Client: How does an antibody grip a largely helical surface where small nonpolar patches lie among glutamates, an arginine and a lysine? That is the problem at this site on a putative bacterial pterin-4-alpha-carbinolamine dehydratase.

The target sequence is: MKTPLLSSEELTASLATLNGWAVEGKEIVKTFKFAAYLAGIDFVSKLGHAAEAMNHHPDLIVGWRKVTVKLSTHSAGGLTELDLTLAREAEKIASA

The starting antibody Fv is: VH: EVQLQQSGADLVKPGASVKLSCTASGFTFTNYWIHWVKQRPEQGLEWIGRIFFKNGYTKYDPKFQGKATITTDTSSNTAYLQLSSLTSEDTAVYYCASLYDDDYDAMDYWGQGTSVTVSS VL: DIQMTQSPASLSASVGETVTITCRASGNILTWLAWYQQKQGKSPQLLVYSASNLADGVPSRFSGSGSGTQYSLKINSLQPEDFGSYYCQHNFLFSVTFGGGTKLEIK

The two are predicted to dock like this:
């Protein structure tokens, strides 16, 4: 079945524990920084595999020792639990 | 030292309601989820639901919709579980727990449990 | 939606033996899995988070492993204090489910 849009209360609660994520329109966005360029590429590769496993995909912008992750659920027209789950996964990958 | 301290045991009659409490010390609930877990005698653990302490957002397991109500009192650093329309199936130990905040995947602080006995 | 099937439901073993308890998820949970120990009459205690990370103060004879849908808790060289019940738990997609539990008894 379709995943419902997050309420503002749920989004606020979830983002409070996900430091550095900002709401930008219908997306949540965070830029991760790395000590080396290839650490950013490794992060993108690992996050890409998680996205495939969930069948839910972020936009990823790779820059010099940084990666910007943008998440939205286009089929729902906004943010859902899928976006938050993949944001949590990105944090777990980055902290490992 | 982080501790979750729960209210004492209750003996209650069928059809009544009970409200259990869970108070944190050494730790501020502000940006954490507080969970409630049920364990019937000689049974496994069942997740009831959770609340985000700061804004009161709740999510429940569907089996507990209408049975359980989770609330907070920010001034006392306390979370509550209210159980309504009690039956013998509600006889259990009830735990509060907090989610491990680094990973969001584990409950690393547990209260001591509150025994609720529903009998006529 | 994701169900957890934990096995075995009970297990008898002797001090010094090595045992393995397993959990199978009905869908991929991306290592969002924890293991808990519960001694009789006590609250559950966290052993492992993120499938393989030991919680603070947990002896190194405990180890967790797995990915995708298959996860295991291994206890090497059982000690008398290891007997009790064990539960797996996931919180994938902000949904929380416990496995059915494994009662580990002295043989």
């Amino acid at each position: 079945m379709k995943t419902p849009l997050l309420s503002s209360e749920e989004l606020t609660a979830s983002l409070a524990t996900l430091n550095g994520w900002a709401v930008e329109g219908k997306e949540i966005v965070k830029t991760f920084k790395f000590a080396a360029y290839l650490a950013g590429i490794d992060f993108v590769s690992k996050l890409g595999h998680a996205a495939e496993a969930m069948n839910h995909h972020p936009d990823l912008i790779v820059g010099w020792r940084k990666v910007t992750v943008k998440l939205s659920t286009h089929s729902a027209g906004g943010l859902t639990e899928l976006d938050l789950t993949l944001a949590r996964e990105a944090e777990k990958i980055a902290s490992a | 030292e982080v501790q979750l301290q729960q209210s004492g045991a209750d003996l209650v009659k069928p059809g009544a309601s009970v409200k259990l409490s869970c108070t944190a010390s050494g730790f501020t609930f502000t940006n954490y989820w507080i969970h409630w877990v049920k364990q019937r005698p000689e049974q496994g653990l069942e997740w009831i639901g959770r609340i985000f302490f700061k804004n009161g957002y709740t999510k429940y397991d569907p089996k507990f919709q209408g049975k359980a109500t989770i609330t907070t009192d920010t001034s006392s650093n306390t979370a509550y579980l209210q159980l309504s329309s009690l039956t013998s199936e509600d006889t259990a130990v009830y735990y509060c727990a907090s989610l491990y905040d680094d990973d969001y995947d584990a409950m690393d602080y547990w209260g001591q449990g509150t025994s609720v006995t529903v009998s006529s | 939606d994701i169900q957890m099937t934990q096995s075995p439901a009970s297990l008898s073993a002797s001090v010094g033996e090595t045992v393995t308890i397993t959990c199978r998820a009905s869908g991929n949970i991306l290592t969002w899995l924890a293991w808990y120990q519960q001694k009789q009459g006590k609250s559950p205690q966290l052993l492992v988070y993120s499938a393989s990370n030991l919680a603070d103060g947990v002896p190194s004879r405990f180890s967790g492993s797995g990915s995708g849908t298959q996860y295991s808790l291994k206890i090497n060289s059982l000690q008398p204090e290891d007997f009790g019940s064990y539960y797996c738990q996931h919180n994938f997609l902000f949904s929380v489910t416990f496995g059915g539990g494994t009662k580990l008894e002295i043989k």

Consultant: It has to cover those patches while accommodating both kinds of charge. All structures and outcomes here are computed, not measured. Numbering runs sequentially along each chain; antibody residues carry VH or VL, and unprefixed residues are the target's. Each mutant is built on and compared with the baseline, the best design so far.

Client: What happens with VH Tyr104 to Thr and VL Phe94 to Asp?

Consultant: The pair is predicted to diminish binding sharply. In the baseline, VL Phe94 rests against the target's Leu84 and Arg88, while VH Tyr104 has no consistent partner. The mutant cannot be placed reliably, and neither replacement can be singled out.

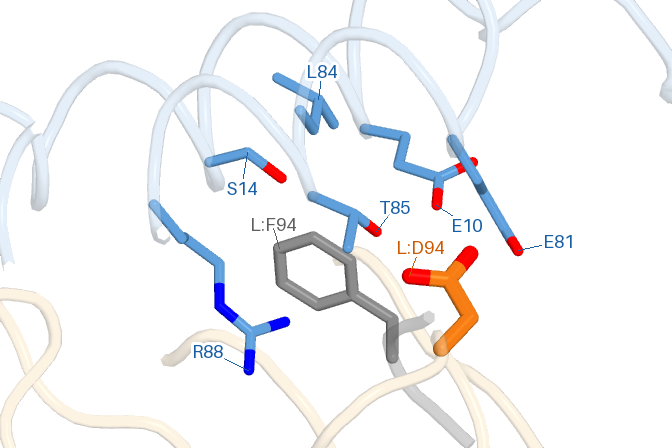
VL Phe94 to Asp is overlaid on the earlier pose, with the old side chain gray, the new one orange, and target residues including Leu84 and Arg88 blue. These views use one predicted model apiece and draw its polar contacts as dashes; the description keeps to bonds found in a majority of the models.

Client: And VH Asp101 to Pro with VL Trp32 to Phe?

Consultant: This mutant is predicted to boost binding and becomes the baseline. VL Trp32 lies against Arg88 and Lys92 and hydrogen-bonds to Glu89. Phenylalanine gives up that bond but nestles among Thr85, Arg88, Glu89 and Lys92. The smaller ring may fit their carbon-rich portions better, though VH Pro101, without lasting contacts itself, could help by stiffening its loop.

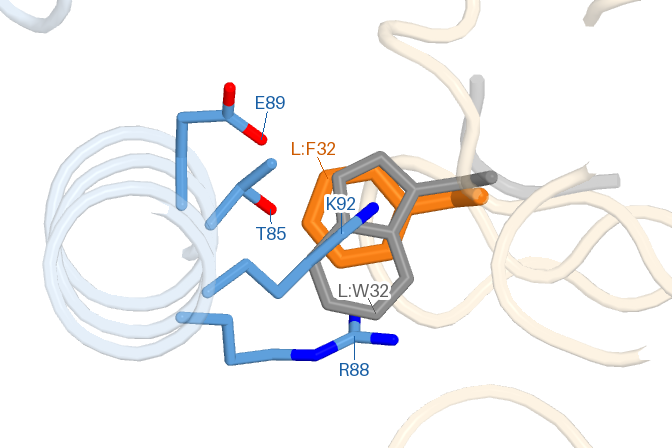
VL Trp32 to Phe is shown with target Thr85, Arg88, Glu89 and Lys92.

Client: What about VH Asn31 to Asp and VH Phe52 to Asp?

Consultant: Predicted binding is greatly diminished, with no dependable pose. VH Phe52 covers Ala13 and Ala16, whereas VH Asn31 only grazes Ala16 and Thr17. Alanines offer a carboxylate nothing in exchange for its lost water, a plausible cause.

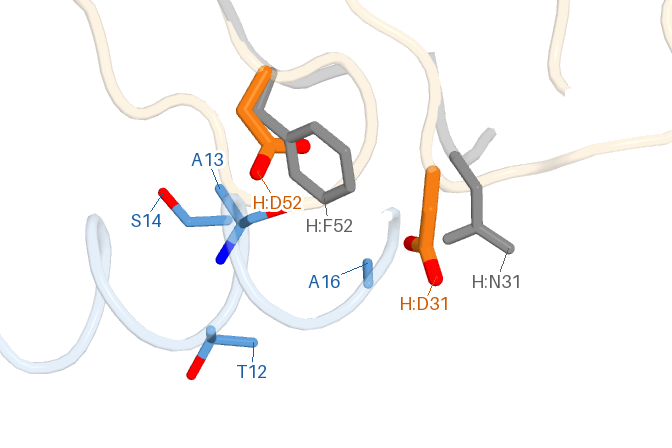
VH Phe52 to Asp and VH Asn31 to Asp are overlaid on the earlier pose near target Ala13 and Ala16.

Client: How does VH Trp33 to Phe fare with VL Phe94 to Gly?

Consultant: Together they are predicted to diminish binding severely. VH Trp33 sits on Ala13, and VL Phe94 on Leu84 and Arg88. Shrinking both may remove too much contact, but the mutant's placement is too uncertain to tell.

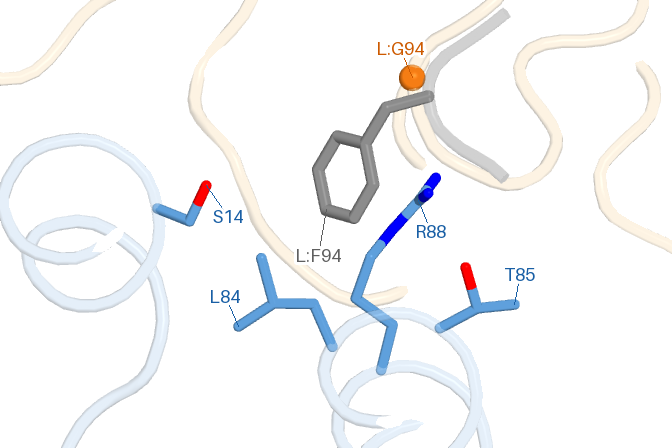
VL Phe94 to Gly is overlaid on the earlier pose beside target Leu84 and Arg88.

Client: Take VL Phe32 to Asp and VL Asn91 to Gln.

Consultant: Expect strongly diminished binding, and no settled arrangement. The aspartate removes the ring spanning Thr85 to Lys92 and could repel Glu89. VL Asn91 makes a backbone hydrogen bond to Arg88, which a longer side chain might disturb.

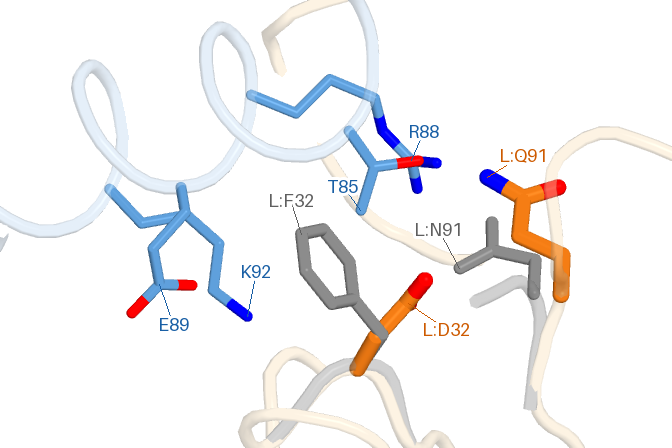
VL Phe32 to Asp and VL Asn91 to Gln are overlaid on the earlier pose near target Arg88 and Glu89.

Client: What of VL Asn28 to Ser with VL Phe32 to Ser?

Consultant: That is predicted to diminish binding. VL Ser32 hydrogen-bonds to Lys92, and VH Asp105 gains a salt bridge to the same lysine. However, the ring's packing disappears, along with VL Thr31's hydrogen bonding to Lys92 and VL Asn28's faint touch on Ala53. The new polar contacts apparently cannot repay those losses.

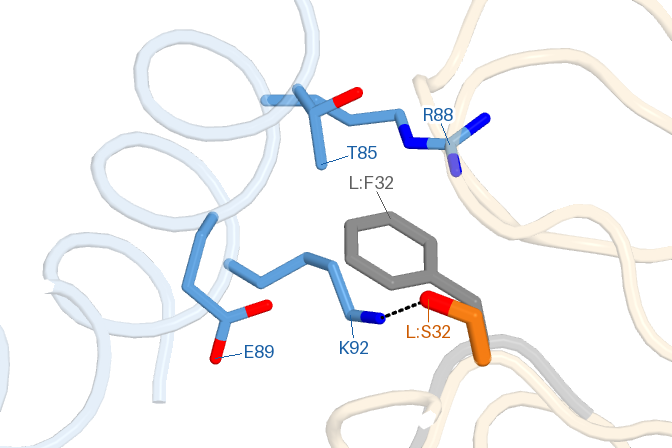
VL Phe32 to Ser appears with target Thr85, Arg88, Glu89 and Lys92.

Client: And VH Tyr57 to Glu plus VH Tyr104 to Leu?

Consultant: Diminished binding is the prediction. VH Tyr57 lies along Glu9 and Glu10, hydrogen-bonding to the latter. Glutamate still touches Glu10 but brings like charges together, the likelier culprit. VH Tyr104 meets Thr17 in this baseline, and leucine preserves that contact.

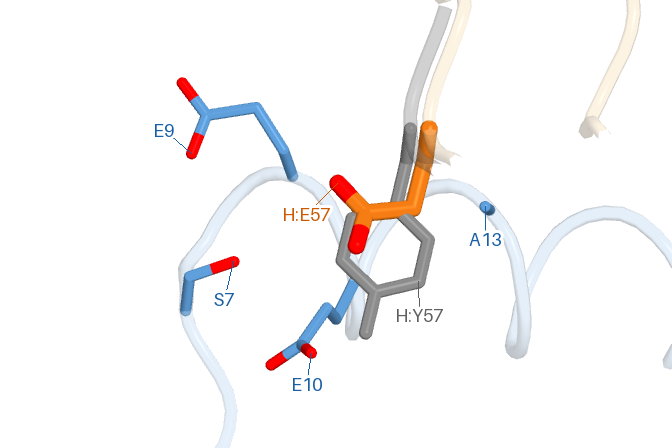
VH Tyr57 to Glu is shown beside target Glu9 and Glu10.

Client: How about VH Asn31 to Ile, VL Asn28 to Ile and VL Phe92 to Asn?

Consultant: The trio is predicted to diminish binding drastically, leaving no trustworthy pose. Both original asparagines merely brush the target, while VL Phe92 presses on Met54 and Thr85. Losing that nonpolar cover seems the main cost, although it is not isolated.

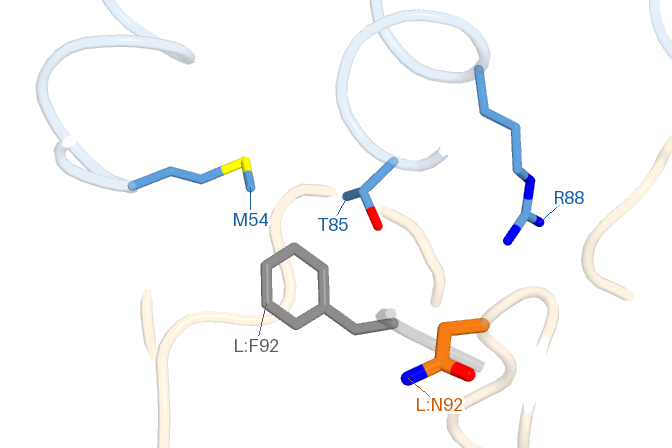
VL Phe92 to Asn appears with target Met54, Thr85 and Arg88.

Client: What follows from VH Phe52 to Arg and VH Asp105 to Glu?

Consultant: Computed binding diminishes steeply, and the complex is poorly defined. VH Asp105 only skims Arg88 and Lys92, so suspicion falls on losing the ring over Ala13 and Ala16. Mutants with either charge at VH position 52 fare badly, suggesting that this patch prefers a nonpolar partner.

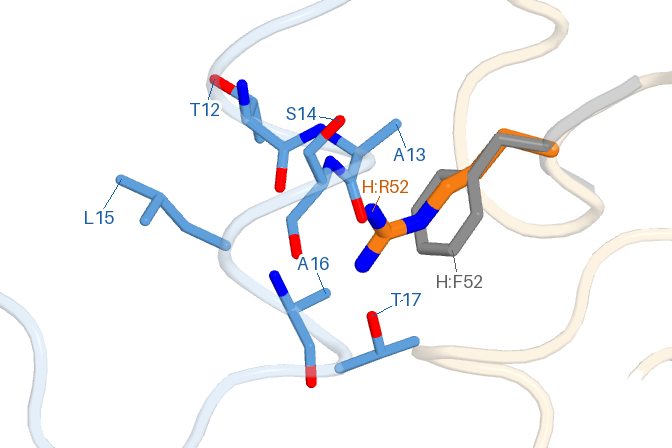
VH Phe52 to Arg is overlaid on the earlier pose near target Ala13 and Ala16.

Client: Consider VL Phe32 to Ser with VL Asn91 to Pro.

Consultant: This pairing is predicted to diminish binding greatly, with no reliable placement. Besides the loss of the ring's packing, proline restricts the backbone just where VL Asn91 bonds to Arg88. That may explain why it fares worse than the earlier mutant carrying VL Ser32.

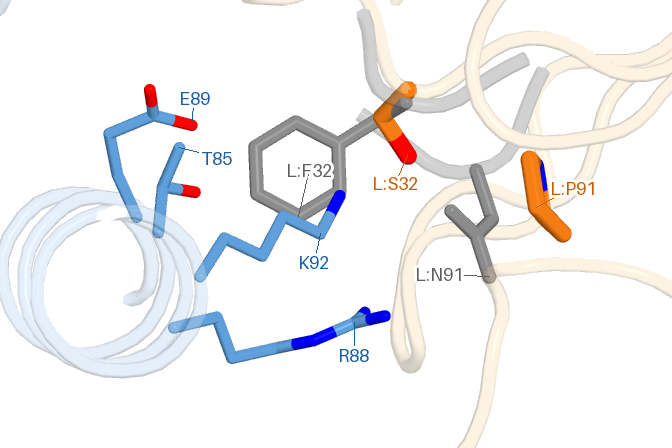
VL Phe32 to Ser and VL Asn91 to Pro appear with target Thr85, Arg88, Glu89 and Lys92.

Client: And VL Asn28 to Leu with VL Leu30 to Asp?

Consultant: Binding is expected to diminish sharply, and the pose is unresolved. VL Asn28 is peripheral, but VL Leu30 tucks against Ala50, Met54 and Glu89 while its backbone bonds to Lys92. Aspartate probably suits neither the nonpolar patch nor the neighboring acid.

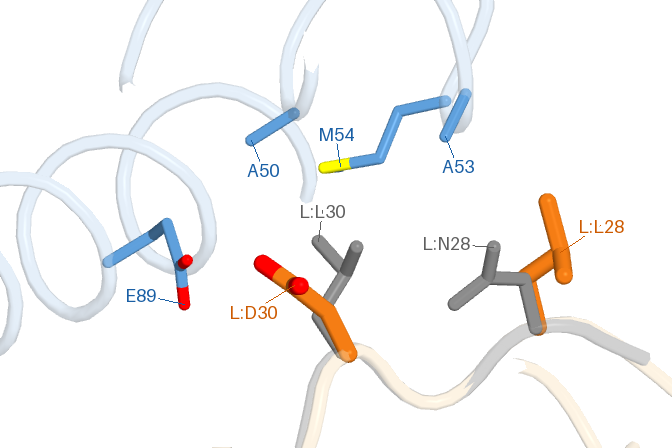
VL Leu30 to Asp and VL Asn28 to Leu are overlaid on the earlier pose near target Ala50, Ala53 and Met54.

Client: What about VH Asn31 to Gln with VL Phe94 to Asp?

Consultant: Predicted binding is essentially unchanged, so the baseline stays. The antibody adopts a different pose, where VL Asp94 trades the ring's Leu84 contact for a hydrogen bond to Thr85 and a salt bridge with Arg88. VH Gln31 finds no regular partner. Since this aspartate can be tolerated, VH Tyr104 to Thr looks more suspect in the first mutant, though the baselines differ.

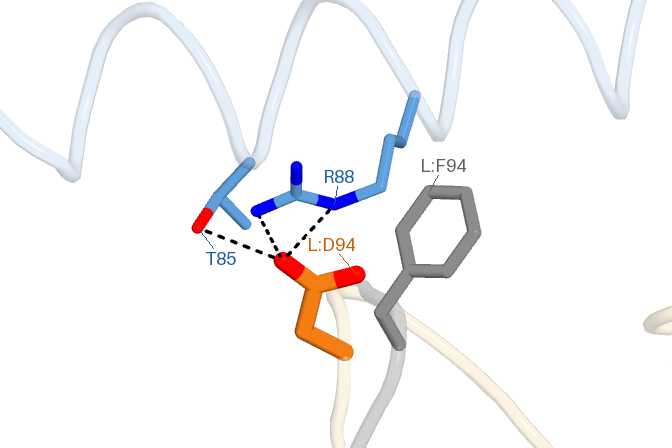
VL Phe94 to Asp appears with target Thr85 and Arg88, the old binder overlaid on the new pose.

Client: How do VH Tyr57 to Phe and VL Asn91 to Asp fare?

Consultant: They are predicted to boost binding, and both enter the baseline. VL Asp91 keeps the backbone hydrogen bond to Arg88 and adds a salt bridge, supplying charge with almost no change in shape. VH Phe57 loses the hydrogen bond to Glu10 but still lies along Glu9 and Glu10. The salt bridge is an appealing explanation, but the two effects cannot be separated.

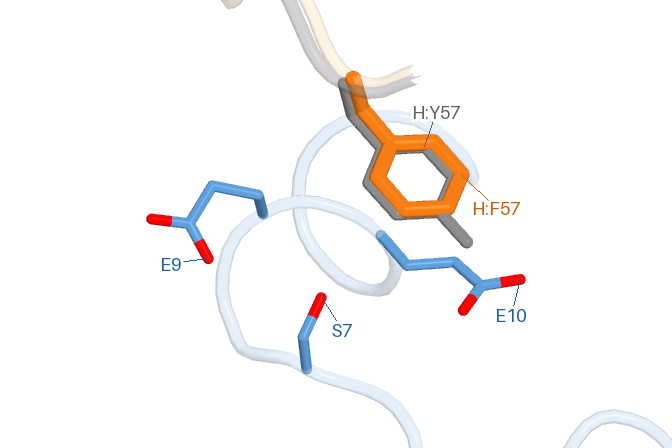
VH Tyr57 to Phe is shown with target Ser7, Glu9 and Glu10.

Client: Take VH Tyr104 to Phe and VL Phe32 to Tyr.

Consultant: That combination is predicted to diminish binding. VH Phe104 retains the tyrosine's current contacts with Thr17 and Arg88. VL Tyr32 gains hydrogen bonding to Glu89 but leaves Thr85, and VL Ser50 bonds to Lys92. Meanwhile VL Leu30 loses Ala50, and both it and VL Thr31 lose their backbone bonds to Lys92. Accommodating the added hydroxyl may dislodge that loop.

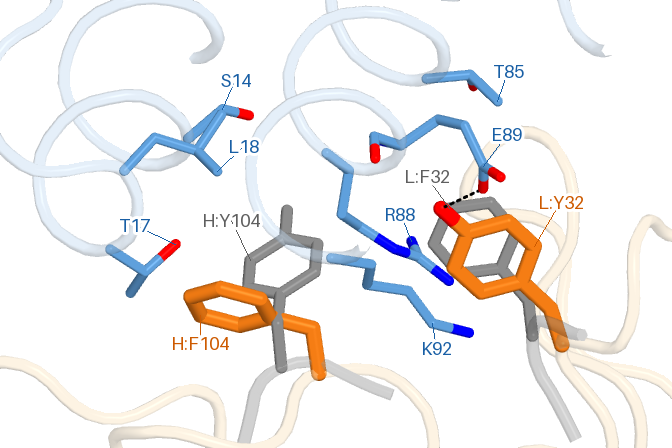
VL Phe32 to Tyr and VH Tyr104 to Phe appear with target Thr17, Arg88, Glu89 and Lys92.

Client: What of VH Phe53 to Leu, VH Lys54 to Gly and VL Phe94 to Gly?

Consultant: A boost in binding is predicted, and all three join the baseline. VL Phe94's packing against Glu81, Leu84 and Arg88 gives way to a backbone hydrogen bond from glycine to Glu81. Next door, VL Leu93 gains contact with Glu81 and a backbone bond to Thr85, perhaps because the loop can settle closer. Neither VH position engages the target before or after, but indirect effects remain possible.

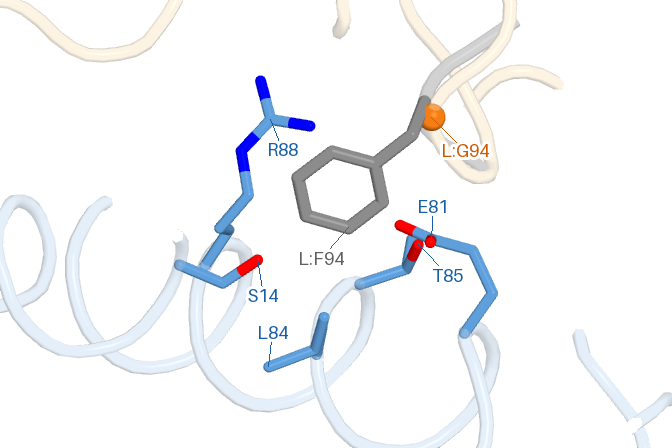
VL Phe94 to Gly is shown with target Glu81, Leu84, Thr85 and Arg88.

Client: And VH Leu99 to Asn with VH Tyr100 to Gln?

Consultant: Modelled binding holds about level, and the baseline is kept. Neither the old side chains nor the new ones maintain contact with the target, which fits that result.

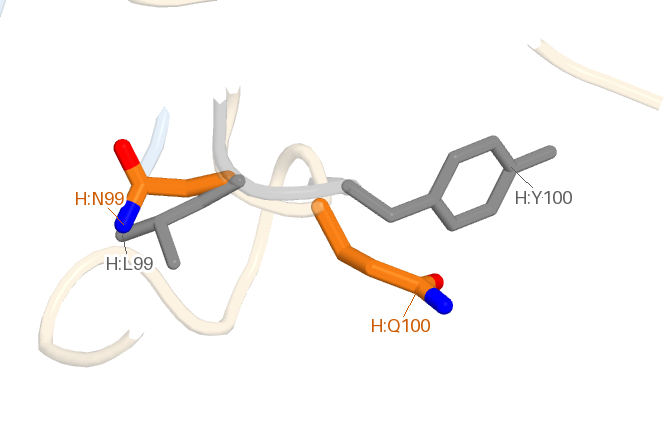
VH Leu99 to Asn and VH Tyr100 to Gln appear with no target residue close enough to draw.

Client: What happens with VH Thr30 to Asn, VH Tyr100 to Gln and VH Asp103 to Ile?

Consultant: This mutant is predicted to diminish binding severely and has no dependable pose. None of the original residues holds onto the target, so the contacts do not explain it.

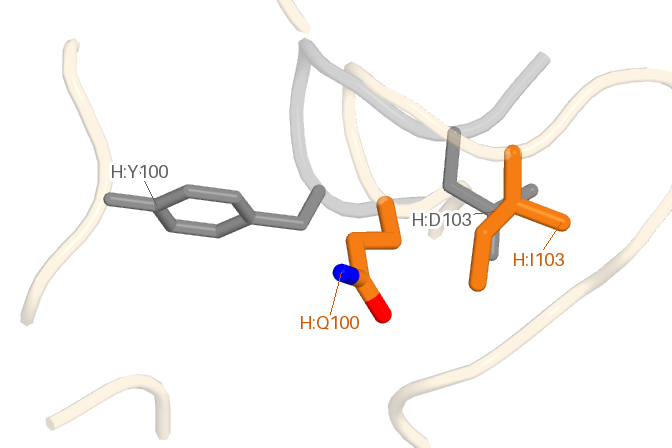
VH Asp103 to Ile and VH Tyr100 to Gln are overlaid on the earlier pose, with no target residue close enough to draw.

Client: Which design comes out best overall?

Consultant: The one combining VH Leu53, Gly54, Phe57 and Pro101 with VL Phe32, Asp91 and Gly94. Its predicted binding is far better than the starting design's, and its interface is modelled with confidence.

Its sequence is: VH: EVQLQQSGADLVKPGASVKLSCTASGFTFTNYWIHWVKQRPEQGLEWIGRIFLGNGFTKYDPKFQGKATITTDTSSNTAYLQLSSLTSEDTAVYYCASLYPDDYDAMDYWGQGTSVTVSS VL: DIQMTQSPASLSASVGETVTITCRASGNILTFLAWYQQKQGKSPQLLVYSASNLADGVPSRFSGSGSGTQYSLKINSLQPEDFGSYYCQHDFLGSVTFGGGTKLEIK

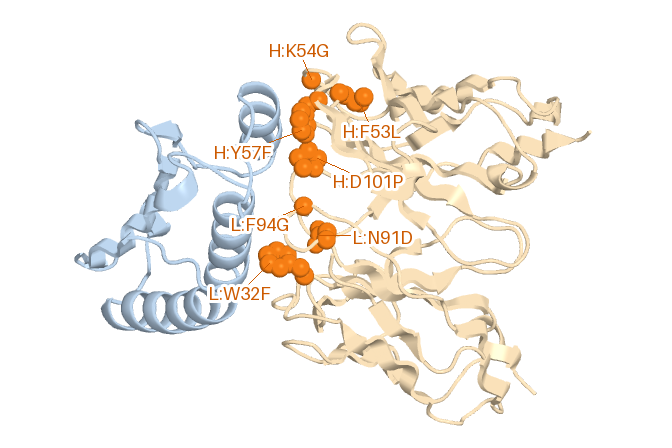
The whole final complex shows the target in pale blue and the binder in pale orange, with side chains that differ from the start as orange spheres.

Client: So what does this target want from a binder?

Consultant: The predictions favor nonpolar cover on its helices: VH Trp33 and VH Phe52 over the Ala13 and Ala16 patch, and VL Leu30 and VL Phe92 around Met54. VH Trp33 looks worth keeping, since VL Gly94 fares badly alongside its replacement but well in another setting. Plain rings also seem to suit the stems of charged residues, with VH Phe57 along Glu9 and Glu10, and VL Phe32 among Arg88, Glu89 and Lys92.

Charge is favored where it meets its opposite, as VL Asp91 does at Arg88 and VH Lys59 at Glu81. Backbone hydrogen bonds complete the modelled grip, from VL Leu30 and VL Thr31 to Lys92, VL Leu93 to Thr85, and VL Gly94 to Glu81, while VH Tyr104 holds Thr17.

Because the replacements come in groups, these preferences are inferences. The predictions argue against charge on the nonpolar patches, acid beside Glu10, small polar residues at VL positions 32 and 92, and new side-chain hydrogen bonds that cost the backbone its hold on Lys92.